Client: What surface does my minibinder cover on its target, a zinc/iron-chelating domain-containing protein?

The target is: MNLESELQKAQNLYKENKKLIEKLKRWKRKDLDALFVEVHEAVFADLDCRECGNCCKSLGPKVNNRDIERIGKYINMRAGKVRNNYLDVDEDNDFVFQSMPCPFLKEDNFCSIYEARPRACKEYPHTDYPNMQKKLNLTLKNSLICPAVYRMLNKIRPKVMD

The starting binder is: DDDDDDILAYFLLAYFLEFVADALSKGEFDPEEAKIVTRASRLLFRLLNSKKKRKKRLKRLKKLAAEIEKERRLSRAFRRFRQIVRSMILLLE

Predicted complex (target, then binder):
């Protein structure tokens, strides 16, 4: 594996997407928000957990107390038992899943608790929110680690860059 | 903005997360190695995506790195992981 070559590829993608993001910052709010809603819906219409599975395989969300209660109701388990069976406390005193890949990620890359998933999983990647102007820098960062966001920027590029 | 100042570290994080995801899915880490790798992944992600508790988290990352250096594990994947952690610490200091 050639780390220098892989870093150069990532760096080149970032430069192109940064140029795209800088152009998007100049768009009117209504036009920008409409563009992102359109592209978000197009990407997520065909997206399945298999393509989003990298986050579930290597990154874990923070899990708050309301998440624990919701998961418990969904799988018919007391909140204390959910904590003991599935969660650890990390170095920041946040609840996280005991292991990765996520214990609720099935072999087919579907989440077995999708309807009850932690808020952090539900809100990510924040690409269909009102006022995308405030989210553009975060979207640029997320394009480096989220295939869905990367695909969104690729769909946006020909509509903006010409 | 200010976030672009950490660009090289963030690129290495993206590479790191993809490497870890692939190696975990292929079972290239034994269970103890997988725990260490998961802890490192969470610390690195939090360090680069939040300025909150930065000094404390960096101290914890360095402590974890010292534990990694003591490991006698010889898997190819774990040695590669160790090299990436070394590089990340240099970039974050």
């Amino acid at each position: 594996m050639n780390l220098e070559s892989e870093l150069q590829k990532a760096q080149n993608l970032y430069k192109e997407n940064k140029k795209l993001i800088e152009k998007l910052k100049r768009w009117k709010r209504k036009d920008l928000d409409a563009l992102f809603v359109e592209v978000h819906e197009a990407v997520f219409a065909d997206l399945d957990c298999r393509e989003c599975g990298n986050c579930c395989k290597s990154l874990g969300p923070k899990v708050n107390n309301r998440d624990i209660e919701r998961i418990g109701k969904y799988i018919n388990m007391r909140a204390g038992k959910v904590r003991n069976n599935y969660l650890d406390v990390d170095e920041d005193n946040d609840f996280v899943f005991q292991s990765m890949p996520c214990p609720f990620l099935k072999e087919d890359n579907f989440c077995s608790i999708y309807e009850a998933r932690p808020r952090a999983c539900k809100e990510y990647p924040h690409t269909d929110y009102p006022n995308m102007q405030k989210k553009l820098n975060l979207t640029l960062k997320n394009s480096l680690i989220c295939p869905a966001v990367y695909r969104m920027l690729n769909k946006i590029r020909p509509k903006v860059m010409d | 903005d200010d976030d672009d100042d950490d660009i090289l570290a963030y690129f290495l994080l993206a590479y790191f997360l993809e490497f870890v995801a692939d190696a975990l899915s292929k079972g290239e880490f034994d269970p103890e190695e997988a725990k260490i790798v998961t802890r490192a992944s969470r610390l690195l992600f939090r360090l680069l995506n939040s300025k909150k508790k930065r000094k404390k988290r960096l101290k914890r990352l360095k402590k974890l790195a010292a534990e990694i250096e003591k490991e006698r594990r010889l898997s190819r994947a774990f040695r590669r992981f160790r090299q990436i952690v070394r590089s990340m610490i240099l970039l974050l200091e």

Consultant: Its first helix lies across target helices bearing Leu3, Tyr14, Lys141, Leu144 and Ile145. Its second reaches the target's loop residues Leu59 and Met100 and, with the third, faces an acidic patch of Asp90, Glu91, Asp92 and Asp94. All structures here are modelled, and binding effects are predicted from them rather than measured. Each mutant is compared with the baseline, the best design so far.

Client: Binder Asp3 forms a salt bridge with target Lys141, and Arg42 rests against target Val96. Does p.Asp3Asn/p.Arg42Lys outperform the baseline?

Consultant: No, it is predicted to underperform. Its placement is uncertain, so the new contacts are unknown. Losing the attraction to Lys141 may matter, but either replacement could be responsible.

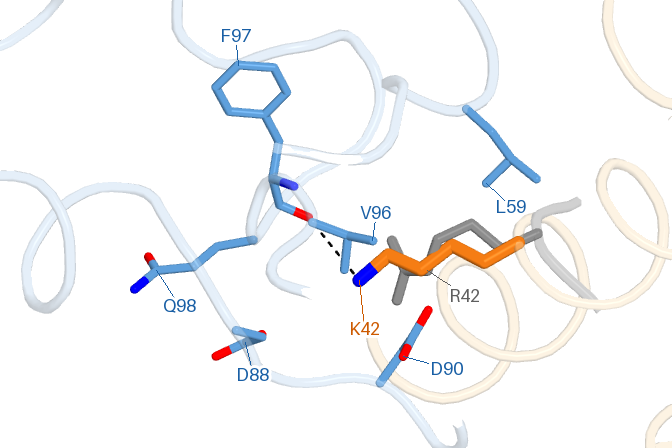
Binder p.Arg42Lys, with the old side chain gray, the new one orange, and target residues including Asp90 and Val96 blue. Throughout, dashed lines are the polar contacts of just the one model drawn; some don't hold up in repeat predictions, and the text doesn't count them.

Client: Binder Leu17 touches target Leu59 and Ile145, while Arg46 pairs with target Asp90, Asp92 and Asp94. Is p.Leu17Asn/p.Arg46Asn likely to strengthen binding?

Consultant: No, it is expected to weaken it. No reliable arrangement emerges, though a short, neutral asparagine presumably cannot stand in for arginine among those carboxylates.

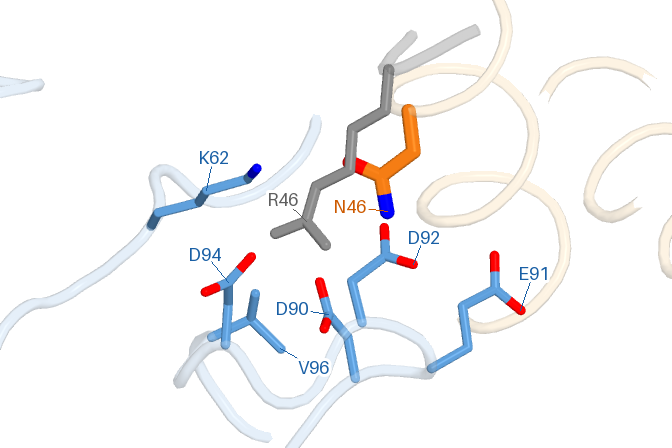
Binder p.Arg46Asn beside target Asp90, Asp92 and Asp94.

Client: Binder Arg60 hydrogen-bonds to the target's Glu91 backbone and pairs with its Asp92; Arg80 grazes target Leu3. Is p.Arg60Ala/p.Arg80Glu bad news for binding?

Consultant: Neither good nor bad, as predicted. Ala60 still touches target Glu91, joined by binder Leu43, while Glu80 has no lasting partner. The Arg60 salt bridge seems dispensable.

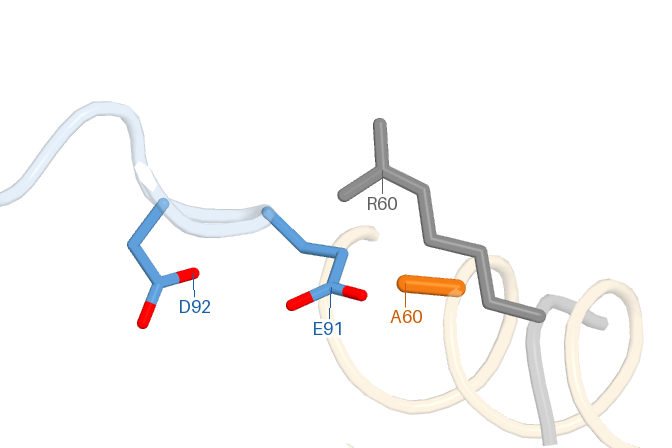
Binder p.Arg60Ala beside target Glu91 and Asp92.

Client: Which way does affinity move with p.Leu17Ser/p.Arg42Thr, replacing binder side chains that meet target Leu59, Ile145 and Val96?

Consultant: Predicted affinity stays put. The binding geometry is unresolved, so contacts cannot explain why two smaller, polar residues are tolerated.

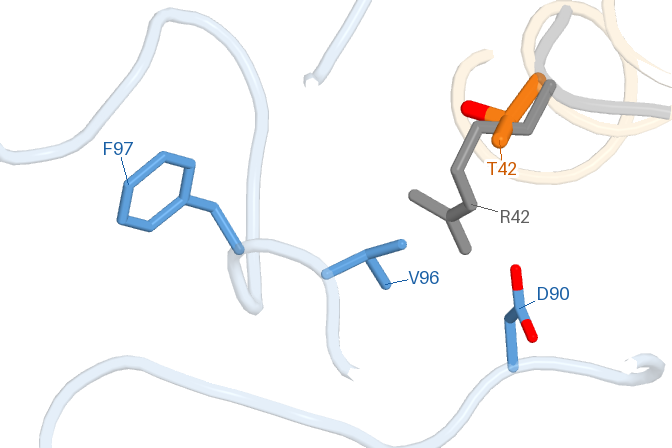
Binder p.Arg42Thr, superimposed on the earlier design's pose, near target Asp90, Val96 and Phe97.

Client: Binder Tyr15 lies against target Leu3 and Glu6, and Val20 against target Ser58. Is it correct that p.Tyr15Asp/p.Val20Met outperforms the baseline?

Consultant: No, computed performance is on par. With no dependable picture of this complex, the reason is unclear.

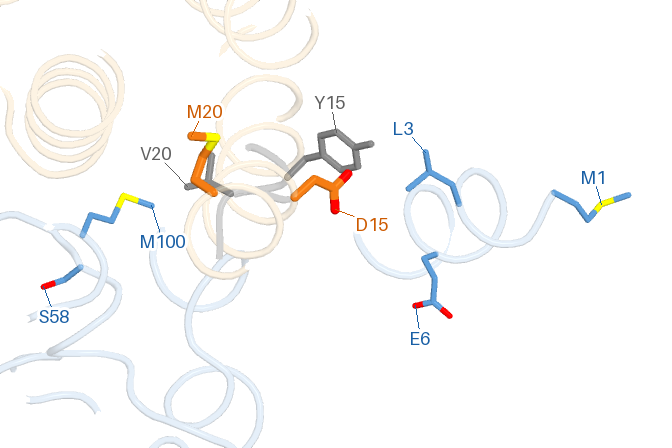
Binder p.Tyr15Asp/p.Val20Met near target Leu3, Glu6, Ser58 and Met100.

Client: Binder Ile7 leans on target Tyr14, and Arg80 only brushes target Leu3. Is p.Ile7Arg/p.Arg80Met likely to strengthen binding?

Consultant: No, the prediction is weaker binding. The pose is doubtful, but a long, charged arginine may fit poorly where a compact hydrocarbon meets that ring. The starting design remains the baseline.

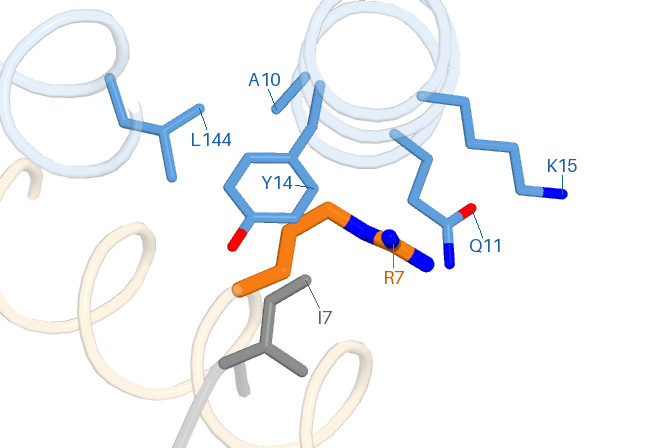
Binder p.Ile7Arg near target Gln11, Tyr14 and Leu144.

Client: Binder Glu18, in the first helix, has no stable target contact, and Ser41, in the second, skims target Ser58 and Leu59. Is p.Glu18Ile/p.Ser41Thr bad news?

Consultant: No, it is good news for predicted binding, and both replacements carry forward. Ile18 settles against target Leu3, Glu4 and Leu7, while Thr41 stays marginal. Elsewhere, binder Asp6 gains a salt bridge to target Lys141, and binder Phe11 loses some packing. Isoleucine plausibly covers the leucines and removes a negative charge near Glu4, although its effect is not isolated.

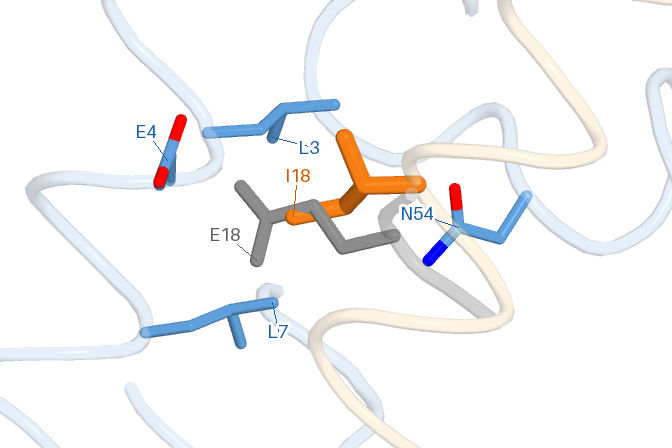
Binder p.Glu18Ile beside target Leu3, Glu4 and Leu7.

Client: Binder Leu13 touches target Ile145, and Asn49 hydrogen-bonds to target Asn142. Which direction does affinity take with p.Leu13Phe/p.Asn49Gln?

Consultant: Sharply upward in the prediction, making this the baseline. Both new residues keep those partners, while binder Ala21, Leu24 and Thr41 gain contacts with target Asn54, Ser58 and Leu59, respectively. The larger ring and longer amide may seat the helices better, but their contributions cannot be separated.

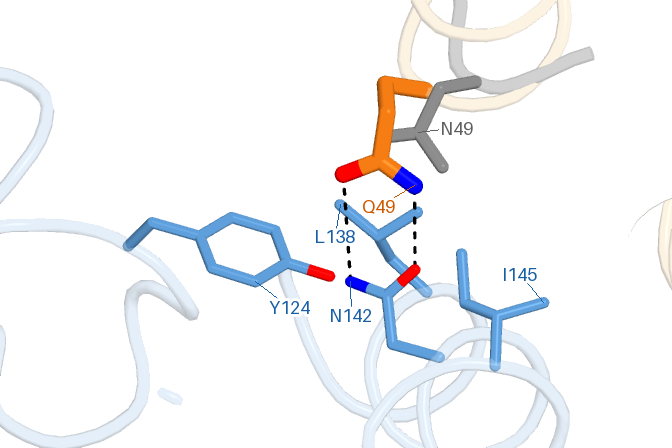
Binder p.Asn49Gln near target Leu138, Asn142 and Ile145.

Client: Binder Tyr10 covers target Lys141 and Ile145, while Ala34 has no consistent partner. Does p.Tyr10His/p.Ala34Arg outperform the baseline?

Consultant: No, it underperforms in the modelling. Arg34 reaches target Met100, but His10 keeps only Lys141, and binder Asp6 loses its salt bridge. The smaller, more polar ring may cover this helix less well.

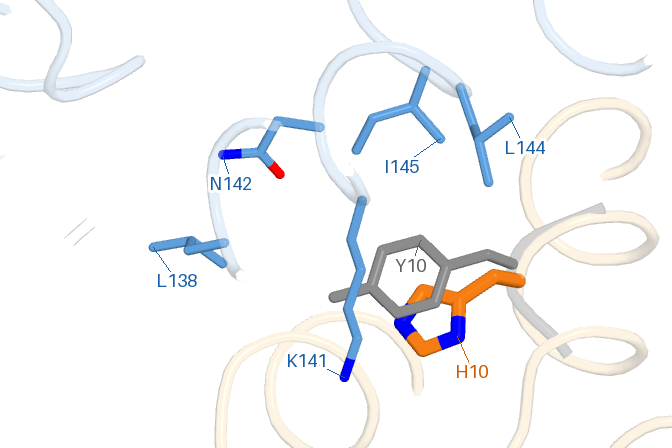
Binder p.Tyr10His near target Lys141 and Ile145.

Client: Is p.Tyr10His/p.Asp22Arg likely to strengthen binding? It replaces that same tyrosine and binder Asp22, which makes no regular target contact.

Consultant: No, predicted binding is far weaker. Arg22 pairs with target Glu4, and His10 touches target Lys141 and Leu144. However, binder positions 10 and 45 both lose target Ile145, and binder Asp4 loses its salt bridge to target Lys18. The new charge pair apparently cannot compensate.

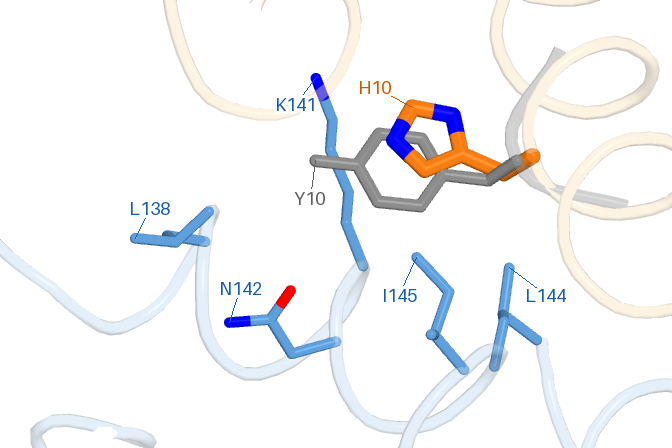
Binder p.Tyr10His near target Lys141, Leu144 and Ile145.

Client: Binder Thr38 rests on target Met100. Is changing it along with the tyrosine, in p.Tyr10His/p.Thr38Ala, bad news?

Consultant: Yes, for computed binding it is. Ala38 retains Met100, but His10 again misses target Ile145, and binder Asp4 loses its salt bridge. Three setbacks sharing this histidine implicate it, though it never appears alone.

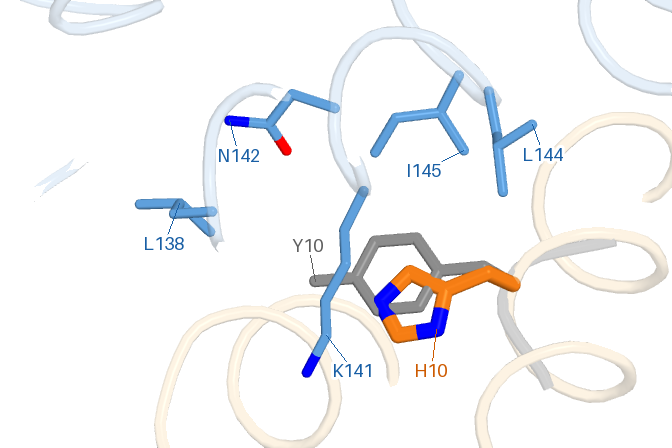
Binder p.Tyr10His with target Leu138, Lys141 and Ile145.

Client: Binder Asp4 bonds with target Tyr14 and Lys18, and Leu17 touches target Leu59. Where does affinity go with p.Asp4Asn/p.Leu17Met?

Consultant: Nowhere, by prediction. Asn4 lets go of both partners, Met17 shifts to target Asn54, and binder Val20 picks up target Ser58. Either the Asp4 bonds matter little or new packing offsets their loss.

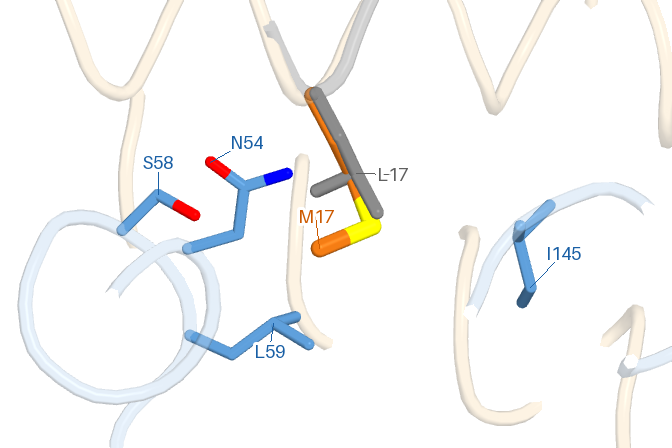
Binder p.Leu17Met near target Asn54, Ser58 and Leu59.

Client: Binder Phe45 nestles among target Leu59, Tyr124 and Ile145, while Arg60 engages target Glu91 and Asp92. Does p.Phe45Tyr/p.Arg60Met outperform the baseline?

Consultant: No, it is predicted to be on par, so the baseline stands. Tyr45 keeps Leu59 and Ile145, Met60 merely touches Glu91, and binder Thr38 and Lys56 gain hydrogen bonds to the target's backbone. Retaining an aromatic ring probably preserves most of the packing.

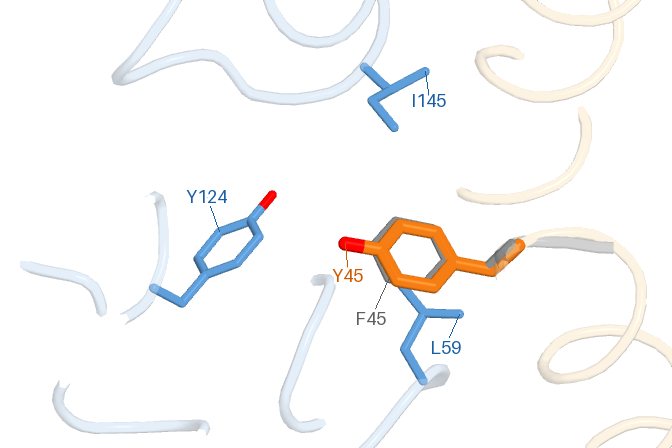
Binder p.Phe45Tyr among target Leu59, Tyr124 and Ile145.

Client: Binder Ile7 contacts target Tyr14 and Leu144, and Leu17 still meets target Leu59. Is p.Ile7Val/p.Leu17Gln likely to strengthen binding?

Consultant: Yes, that is the prediction, and both join the baseline. Val7 keeps only Tyr14, while Gln17 hydrogen-bonds to the target's Ser58 and Ile145 backbone. Glutamine may combine reach that asparagine and serine lack with polarity that methionine lacks, though valine could also contribute.

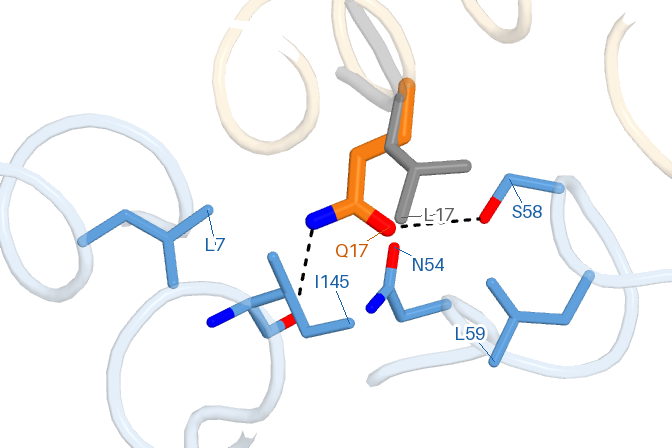
Binder p.Leu17Gln near target Ser58, Leu59 and Ile145.

Client: Binder Asp3 now just grazes target Lys141, while Phe45 retains target Leu59, Tyr124 and Ile145. Is p.Asp3Arg/p.Phe45Ala bad news?

Consultant: Yes, very bad news for predicted binding. Ala45 reaches only Leu59, Arg3 finds no steady partner, and binder Arg57 sits near the like-charged target Lys62. Removing the ring probably leaves a hydrophobic gap, and the charge reversal may add to the cost.

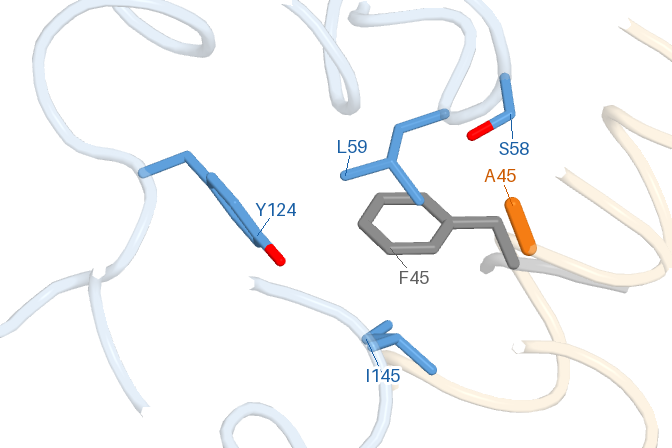
Binder p.Phe45Ala among target Leu59, Tyr124 and Ile145.

Client: Which design comes out best overall?

Consultant: The one carrying p.Ile7Val/p.Leu13Phe/p.Leu17Gln/p.Glu18Ile/p.Ser41Thr/p.Asn49Gln. It is predicted to bind far better than the start, with a confidently modelled interface.

Its sequence is: DDDDDDVLAYFLFAYFQIFVADALSKGEFDPEEAKIVTRATRLLFRLLQSKKKRKKRLKRLKKLAAEIEKERRLSRAFRRFRQIVRSMILLLE

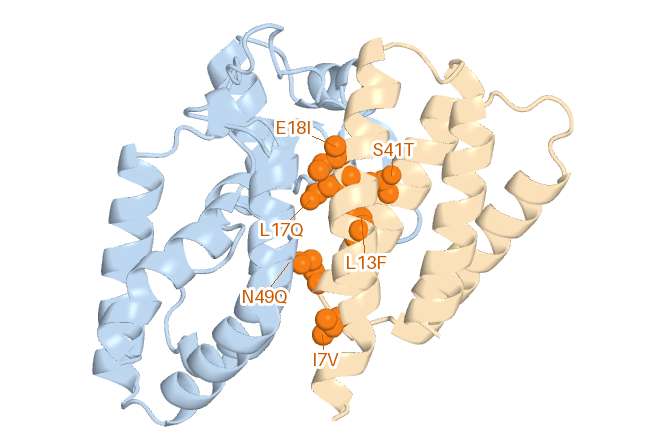
The final complex, with the target pale blue, the binder pale orange, and side chains differing from the start as orange spheres.

Client: What does this target want from a binder?

Consultant: The predictions favor large aromatic side chains at binder positions 10, 13 and 45, around target Ile145 and Leu59. They favor compact hydrophobic residues at 7, against target Tyr14, and at 18, against target Leu3 and Leu7. Glutamines at 17 and 49 supply hydrogen bonds to target Ser58 and Asn142, and binder Arg46 complements the acidic patch, while position 60 tolerates losing its charge.

They argue against histidine at binder position 10, alanine at 45, arginine at 7 and asparagine at 46, and suggest caution in replacing binder Asp3. Because the replacements come in pairs, each of these preferences remains an inference.